Side-chain replacements in a minibinder against a YolD-like protein

The target was a YolD-like family protein from Bacillales.

Target sequence: MTINPGDFSIAASQEFWMKGLLERLEVECRDMEYRGKPESTVAQCTAMMKDIYRSFQTGCRISMHTWDPFGAEELSGIVRIMNVKPLQIKLELNDGTFKWVWMANIVDTFT

Starting minibinder sequence: MEAKELVEKIKSQLQKLVALAKQAGNPELAKIFEKALEDFEEIVKKYESKNGKSNSVNFIFFLALLLFYFMDVYEELEEEIKQ

The two are predicted to dock like this:
């Protein structure tokens, strides 16, 4: 299920989107584990999601550090798509190209 | 900080949505938020029963997403009532 900008219309979408989001909560709790990846606390994950959601909602720019087994990256852009199965974002990079980023691979955000 | 704090914030936000929907004279919307609150509580109980107090990063990100989503829904509904 994908959440798009403008999905906040009260009338038609609420029952459908809320039900879909809540049903996904139980299913999409699988973690990806990488050696050497920093552990994120609940407070850190919440702060990161706040930045991600603000970028998704308003189109403001976000920067982030990601981690995978072959190294860390720094990415900058705008969150255009938030997918909840699997939990990932589609980032429009500064050069206008797009990159899918697994939420669990994000270890830091800043603006 | 613990996942329990996020869970409680989401419950509180859904309760605010129920109250706002009733204030807006929309009992059908209030029922939707009441059902969402019931479903959320049940899903969290199932997750905690299955996983104990250990919480995956994806679970934490999902909780955070729900919190900000329901905060956003509240702001949209509040704006529509004022108009």
């Amino acid at each position: 299920m994908t959440i798009n900008p403008g999905d906040f219309s009260i009338a038609a979408s609420q029952e459908f989107w809320m039900k879909g989001l809540l049903e996904r909560l139980e299913v999409e709790c699988r973690d990806m584990e990488y050696r050497g990846k920093p552990e994120s606390t609940v407070a850190q994950c919440t702060a990161m999601m706040k930045d991600i959601y603000r970028s998704f909602q308003t189109g403001c720019r976000i920067s982030m550090h990601t981690w995978d087994p072959f190294g860390a990256e720094e990415l900058s852009g705008i969150v255009r798509i938030m997918n909840v199965k699997p939990l990932q974002i589609k980032l429009e990079l500064n050069d206008g190209t797009f990159k899918w980023v697994w939420m669990a691979n994000i270890v830091d955000t800043f603006t | 900080m613990e996942a329990k704090e996020l869970v409680e914030k989401i419950k509180s936000q859904l309760q605010k949505l129920v109250a706002l929907a009733k204030q807006a004279g929309n009992p059908e919307l209030a029922k939707i938020f009441e059902k969402a609150l019931e479903d959320f509580e049940e899903i969290v109980k199932k997750y905690e029963s299955k996983n104990g107090k250990s919480n995956s990063v994806n679970f934490i990100f999902f909780l955070a997403l729900l919190l900000f989503y329901f905060m956003d829904v509240y702001e949209e509904l509040e704006e529509e009532i004022k108009q």

All structures and binding effects described here were computed, not measured.

Round 1 combined the binder replacements L29R, L66K, F68Y and L77A. Leu29 in helix 2 and Leu77 in helix 3 both rested on target Ile10. Also in helix 3, Leu66 met target Leu21, and Phe68 covered target Thr46, Met49, Lys50 and Tyr53. The variant's predicted affinity fell sharply, and the starting design remained the running best. No reliable bound arrangement emerged. Putting charges against hydrophobic side chains was a plausible cause, though the four effects could not be separated.

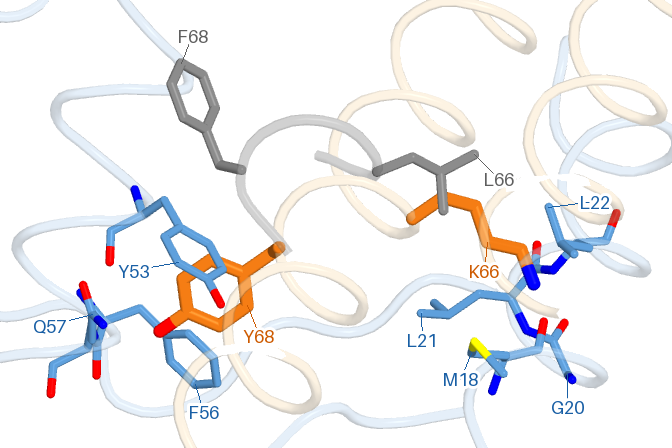
F68Y and L66K overlaid on the earlier design's pose near target Leu21, Leu22 and Tyr53, with old side chains gray, new ones orange and target residues blue. In every panel, a dashed line is a polar contact in that particular model; only those that persist from model to model count as bonds in the text.

Round 2 tried N51Y and F62K. Asn51 in helix 2 had no lasting target contact, while Phe62 in helix 3 lay against target Arg24, Leu25, Glu28, Val84 and Leu87. The model indicated improved binding, and both replacements were carried forward. Tyr51 grazed target Val27 and Cys29, and Lys62 retained target Leu25 and Leu87. Lysine's hydrocarbon stem and charged tip may have suited this partly polar site, or tyrosine may have added useful surface.

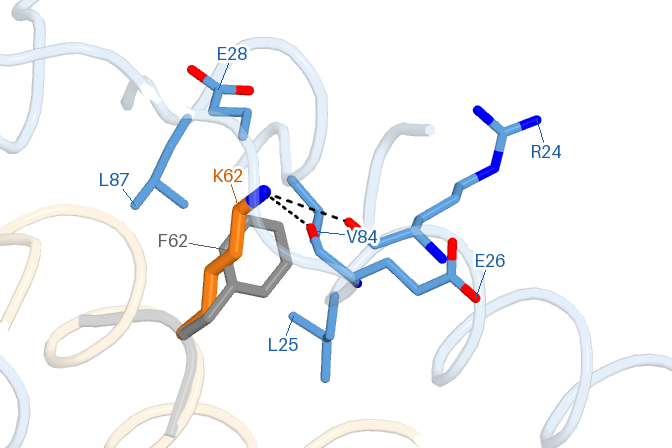
F62K among target Arg24, Leu25, Glu28, Val84 and Leu87.

Round 3 made L65I and F70Y in helix 3, where Leu65 sat against target Met49, Tyr53 and Met82, and Phe70 against target Met18. Predicted affinity showed a large decline from the running best, and the pair was dropped. The binder could not be placed with confidence. Isoleucine's branch near the backbone, or tyrosine's added hydroxyl, may have fitted these largely nonpolar surroundings poorly.

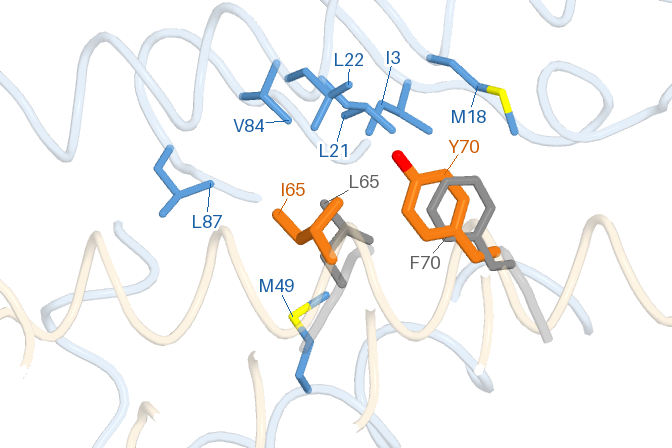
L65I and F70Y with target Met18, Leu21 and Met49.

Round 4 tested I60L and F61L in helix 3. Ile60 touched target Val42 and Cys45, and Phe61 occupied a pocket of target Cys45, Met48, Met49, Leu87 and Met103. This variant was expected to bind much worse and was set aside. Its position on the target was uncertain. Both side chains stayed hydrophobic, which suggested a problem of shape at one or both sites.

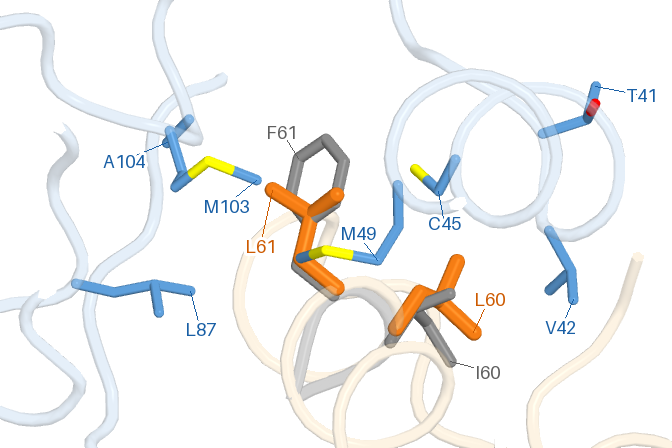
F61L and I60L overlaid on the earlier design's pose beside target Val42, Cys45, Met49 and Met103.

Round 5 paired K35R with D72L. Lys35 in helix 2 had no consistent partner, whereas Asp72 in helix 3 leaned on target Tyr53 and hydrogen-bonded to it and to target Gln57. Computed affinity decreased greatly, so neither replacement was kept. There was no dependable complex to inspect, but a leucine side chain cannot form those hydrogen bonds, making D72L the likelier cause.

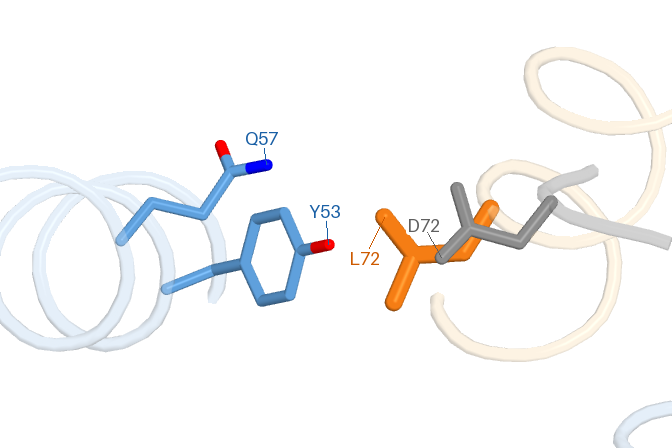
D72L beside target Tyr53 and Gln57.

Round 6 introduced A3V and A64G. Ala3 in helix 1 brushed target Val42, and Ala64 in helix 3 nestled against target Thr46 and Met49. Modelling gave strongly impaired binding, and the running best stood. Val3 still only brushed target Val42, while Gly64 kept just a faint contact with target Met49. Glycine removes a methyl group and destabilizes helices, and either effect could have contributed.

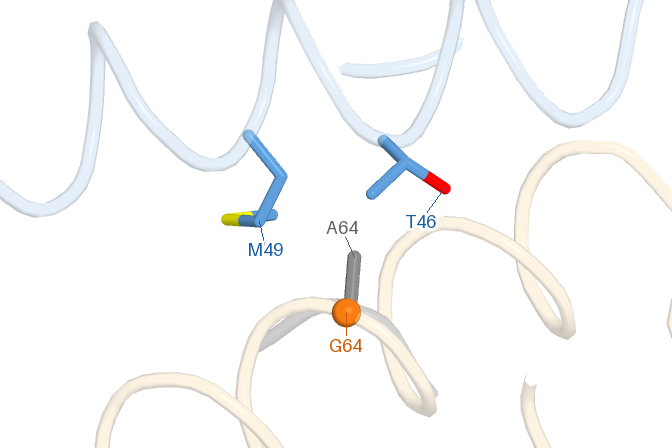
A64G beside target Thr46 and Met49.

Round 7 made I32L in helix 2 and E76K in helix 3. Ile32 contacted target Gln14, and Glu76 contacted target Ile10. Predicted affinity improved over the running best, and both replacements were adopted. Leu32 lay against target Glu15 and Met18, Lys76 skimmed target Phe8 and Gln57, and binder Leu63 gained contact with target Leu25. Better hydrophobic packing may have helped, as may the charge reversal, but neither replacement was tested alone.

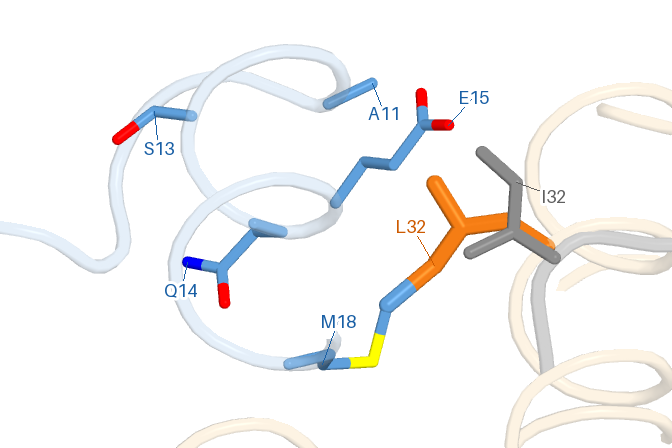
I32L near target Gln14, Glu15 and Met18.

Round 8 combined M1G, I43V, F61I and V73S. The binder's terminal Met1 touched target Val42 and Ala43, and Ile43 in helix 2 touched target Leu22 and Leu25. In helix 3, Phe61 met target Cys45, Met48, Met49 and Met103, while Val73 grazed target Phe8 and Gln14. The variant was predicted to bind far worse and was discarded. It found no convincing placement. Every replacement shrank a hydrophobic side chain, so several packing losses may have added up.

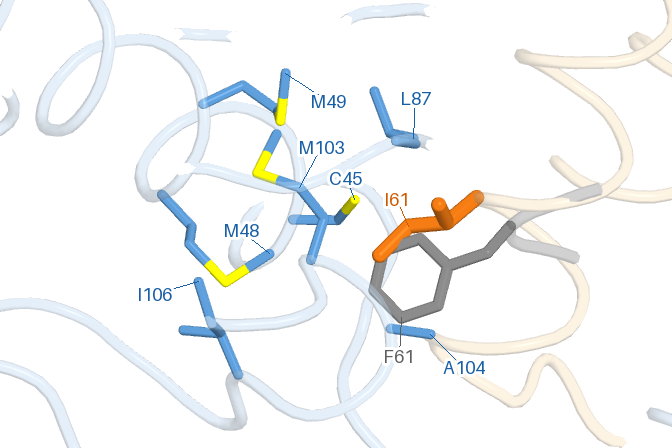
F61I among target Cys45, Met48, Met49 and Met103.

Round 9 tried V57K and F61L in helix 3, where Val57 rested on target Ala104 and Phe61 sat in the target's methionine-rich pocket. Modelled affinity dropped steeply, leaving the running best unchanged. The bound geometry was too uncertain to show whether the added charge, the missing ring or their combination was responsible.

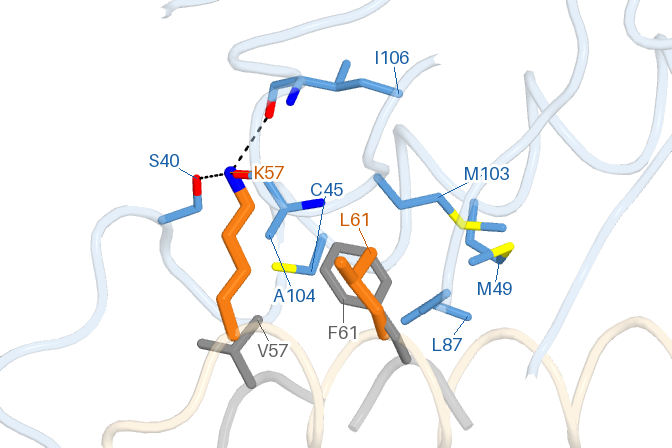
F61L and V57K with target Ser40, Cys45, Met49 and Ala104.

Round 10 paired V57K with Y69M, also in helix 3. Val57 touched target Ala104, while Tyr69 contacted target Phe8, Met18 and Leu21 and hydrogen-bonded to target Gln14. The model returned greatly impaired binding, and the pair was rejected. Lys57 reached target Cys45 and Ala104 and hydrogen-bonded to the target backbone at Ala104 and Ile106. Met69 met target Ile3, Phe8, Trp17, Leu21 and Tyr53. Although other contacts also formed, binder Ile43 left target Leu25, and binder Lys62 lost a hydrogen bond to the backbone of target Arg24. Such shifts may have outweighed the gains.

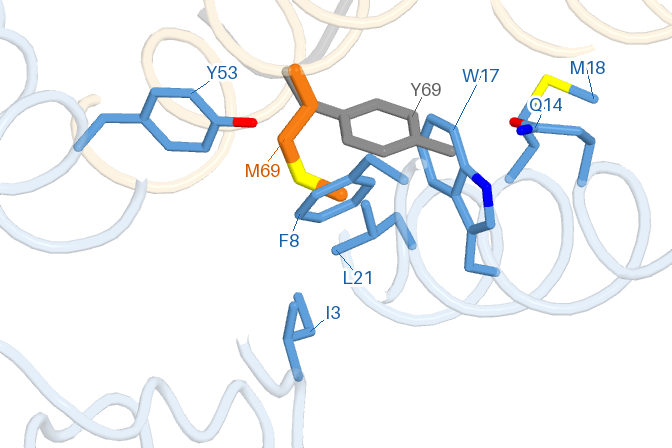
Y69M among target Phe8, Gln14, Trp17, Met18 and Leu21.

Round 11 made K46E and Y51N in helix 2. Lys46 had no stable target contact, and Tyr51 by then rested on target Cys29. Computed affinity declined markedly from the running best, which was retained. No trustworthy pose resulted. Removing the ring from target Cys29 was a possible cause, though the charge reversal could not be excluded.

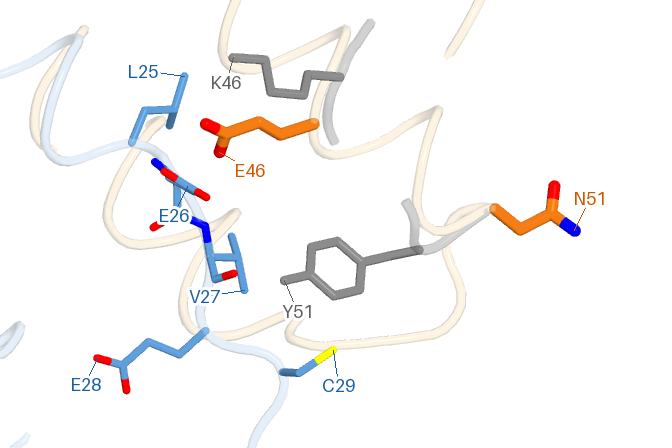
Y51N and K46E overlaid on the earlier design's pose near target Glu26, Val27 and Cys29.

Round 12 combined Q23E, A36G, F61L and Y69I. Gln23 in helix 1 had no regular partner, and Ala36 in helix 2 touched target Met18. Phe61 occupied its pocket, and Tyr69 engaged target Phe8, Gln14, Met18 and Leu21. This variant was expected to bind much more weakly and was not kept. Glu23 stayed unengaged, Gly36 only grazed target Met18 and Leu22, and Leu61 met target Cys45, Met49, Leu87 and Met103. Ile69 touched target Phe8, Leu21 and Tyr53 but offered no hydrogen bond. A helical glycine and generally smaller side chains may together have loosened the fit.

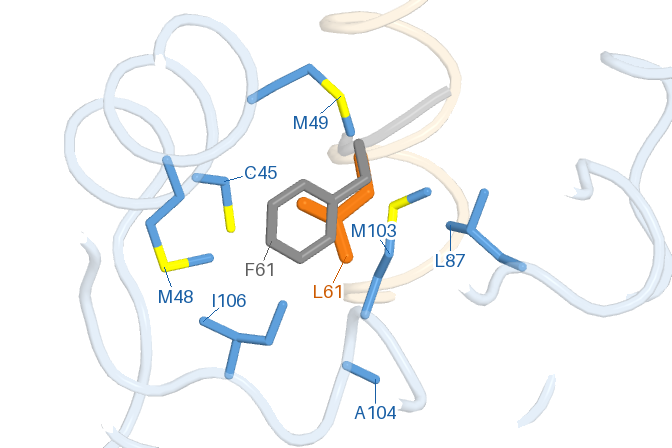
F61L among target Cys45, Met48, Met49, Leu87 and Met103.

Round 13 tested E28K and V57K. Binder Glu28 in helix 2 made no persistent contact, and Val57 lay on target Ala104. The variant's predicted affinity decreased substantially, so both were dropped. Lys28 found no partner. Lys57 again hydrogen-bonded to the target backbone at Ala104 and Ile106, and binder Lys62 again lost its bond to target Arg24. The recurrence suggested that Lys57 was poorly accommodated in this version of the binder, although the contacts, mostly gains, did not explain so large a loss.

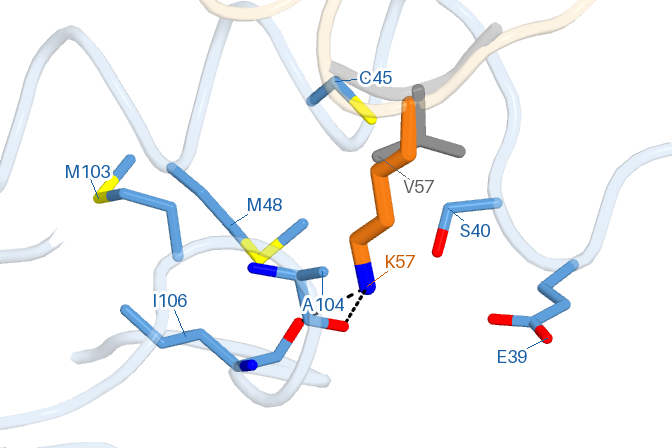
V57K near target Ser40, Cys45, Ala104 and Ile106.

Round 14 paired Y51N with E75K. Tyr51 lay against target Cys29, while Glu75 in helix 3 had no lasting contact. The model indicated severely impaired binding, and the running best stayed. Asn51 scarcely reached target Cys29, and Lys75 remained unengaged. Binder Lys46 gained a salt bridge to target Glu26, while binder Leu32 lost target Glu15. A second large loss involving Y51N pointed to a useful role for the ring, without isolating it.

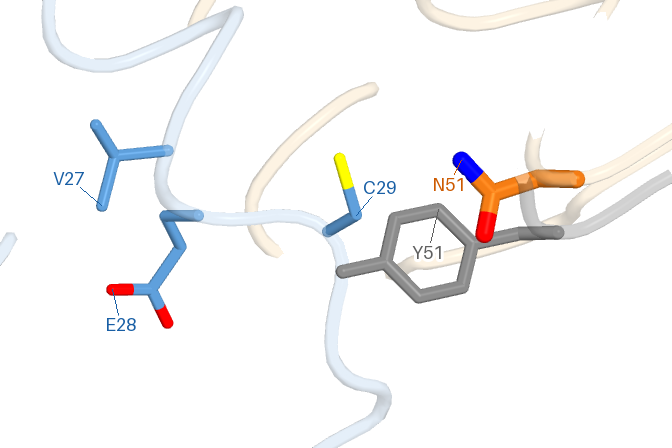
Y51N beside target Val27, Glu28 and Cys29.

Round 15 made F61L, L66A, Y69A and D72G along helix 3. Phe61 sat in its pocket, Leu66 touched target Leu21, Leu22 and Leu25, Tyr69 engaged target Phe8, Gln14, Met18 and Leu21, and Asp72 hydrogen-bonded to target Tyr53 and Gln57. Predicted affinity fell far below that of the running best, and the set was discarded. The complex was poorly defined, probably because so much packing surface and hydrogen bonding had been removed at once.

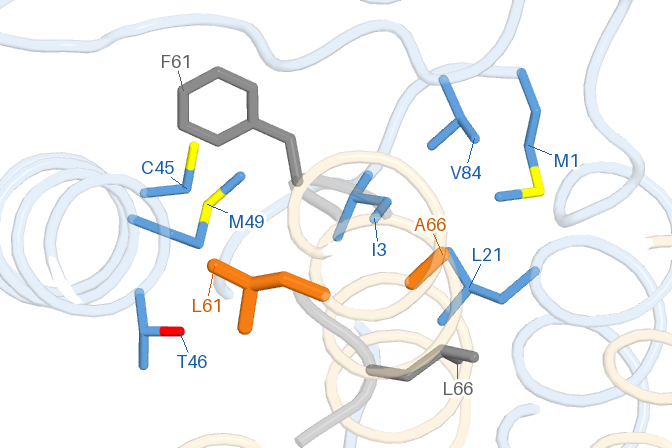
F61L and L66A overlaid on the earlier design's pose near target Leu21, Cys45 and Met49.

Round 16 combined I43Y, V57K, N58T and F61L. Ile43 in helix 2 touched target Leu22 and Leu25. In helix 3, Val57 met target Ala104, Asn58 met target Leu87, and Phe61 sat in its pocket. This variant was predicted to bind better, and all four replacements were carried forward. Tyr43 lay against target Leu25 and hydrogen-bonded to its backbone. Lys57 hydrogen-bonded to target Ser40, to the target backbone at Ala104 and Ile106, and through its own backbone to target Asp31. Thr58 touched target Cys29 and bonded to target Asp31 through both backbone and side chain. Leu61 contacted target Cys45, Met49, Leu87 and Met103, while binder Phe40 lost target Leu22 and Leu25. V57K and F61L had fared badly on the same parent in round 9, so I43Y, N58T or both made the difference, perhaps by completing a polar network around the start of helix 3.

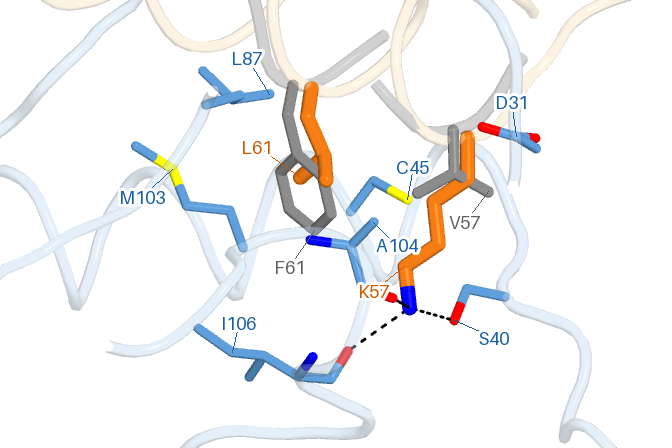
F61L and V57K with target Asp31, Ser40, Cys45, Ala104 and Ile106.

Round 17 tried S54D and Y69M. Ser54, in a binder loop, had no consistent partner, while Tyr69 hydrogen-bonded to target Gln14 and now lay on target Trp17 and Met18. Computed affinity was roughly maintained, and the running best was kept. Asp54 stayed unengaged, and Met69 contacted target Phe8, Trp17, Leu21 and Tyr53. Binder Leu66 gained target Leu22, and binder Val73 gained target Phe8. Added nonpolar contact may have offset the missing hydrogen bond.

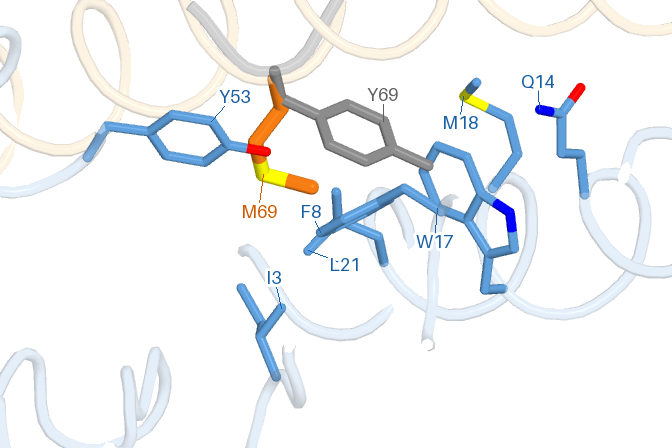
Y69M among target Phe8, Gln14, Trp17, Leu21 and Tyr53.

Round 18 introduced E2T and K46N. Glu2, near the binder's amino terminus, grazed target Val42, and Lys46 in helix 2 had no stable contact. Modelling gave essentially unaltered binding, and neither was adopted. Thr2 still grazed target Val42, Asn46 brushed target Val27, and binder Leu6 lost target Val42. Both replaced positions seemed too peripheral for these changes to matter much.

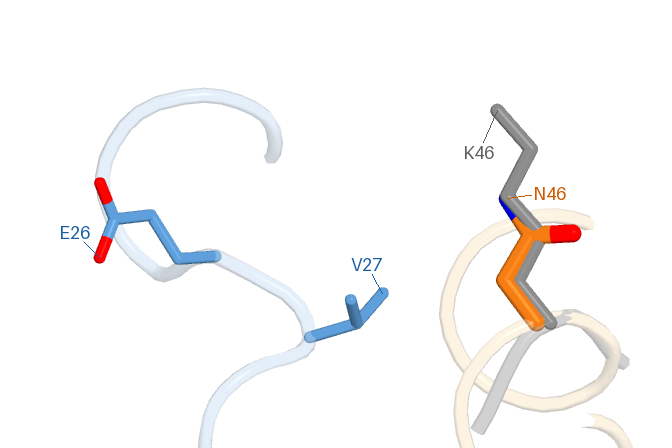
K46N beside target Glu26 and Val27.

Round 19 paired N26D with Y69M. Asn26, in a binder loop, made no regular contact, and Tyr69 engaged target Gln14, Trp17 and Met18. Predicted affinity showed no clear departure from the running best, which stayed in place. Asp26 found no partner, and Met69 met target Phe8, Leu21 and Tyr53. Binder Leu32 gained target Gln14, and binder Tyr43 gained target Val27. Flexible methionine again appeared to provide comparable packing.

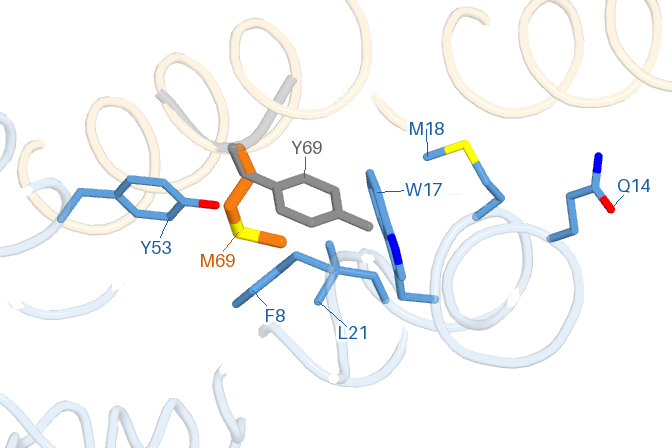
Y69M near target Phe8, Gln14, Met18, Leu21 and Tyr53.

The best design overall came from round 16 and carried I32L, I43Y, N51Y, V57K, N58T, F61L, F62K and E76K. It was predicted to bind far better than the starting design, with a confidently modelled interface.

Final sequence: MEAKELVEKIKSQLQKLVALAKQAGNPELAKLFEKALEDFEEYVKKYESKYGKSNSKTFILKLALLLFYFMDVYEKLEEEIKQ

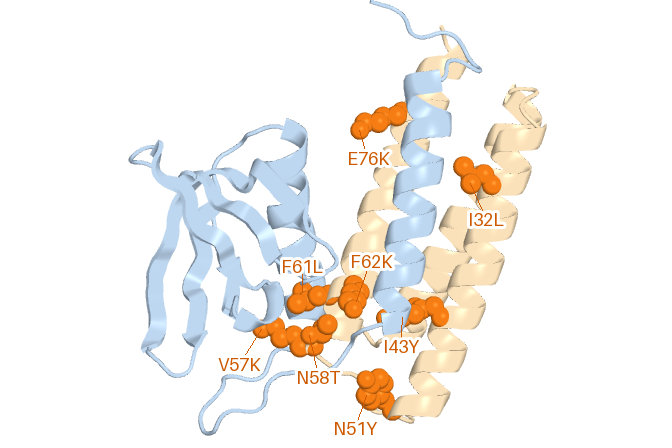
The whole final complex, with the target pale blue, the binder pale orange and side chains that differ from the start shown as orange spheres.

The predictions favored a hydrophobic face on binder helix 3. Ile60, Leu61, Ala64, Leu65 and Phe68 covered the patch around target Val42, Cys45, Met49 and Tyr53, while Leu66, Tyr69 and Phe70 covered the patch around target Met18 and Leu21. Binder position 61 accepted phenylalanine, or leucine in suitable company, and position 69 accepted tyrosine or, in the final background, methionine. From helix 2, the favored design placed leucine at position 32 against target Met18, and tyrosines at 43 and 51 against target Leu25 and Cys29.

The predictions also favored polar anchors flanking that face: binder Asp72 for target Tyr53 and Gln57, and binder Lys57 and Thr58 near target Asp31. Lys57 was part of a gain only alongside Tyr43, Thr58 and Leu61, so these were best treated as a set. Lysine was also accommodated at the partly polar site of binder position 62. Changes to avoid, inferred from combined replacements, were glycine in the contacting helices, charge or truncation at Leu66, removal of Asp72 or the Tyr51 ring, and shrinking several hydrophobic contacts together. Even conservative swaps at binder positions 60, 65 and 70 accompanied large predicted losses.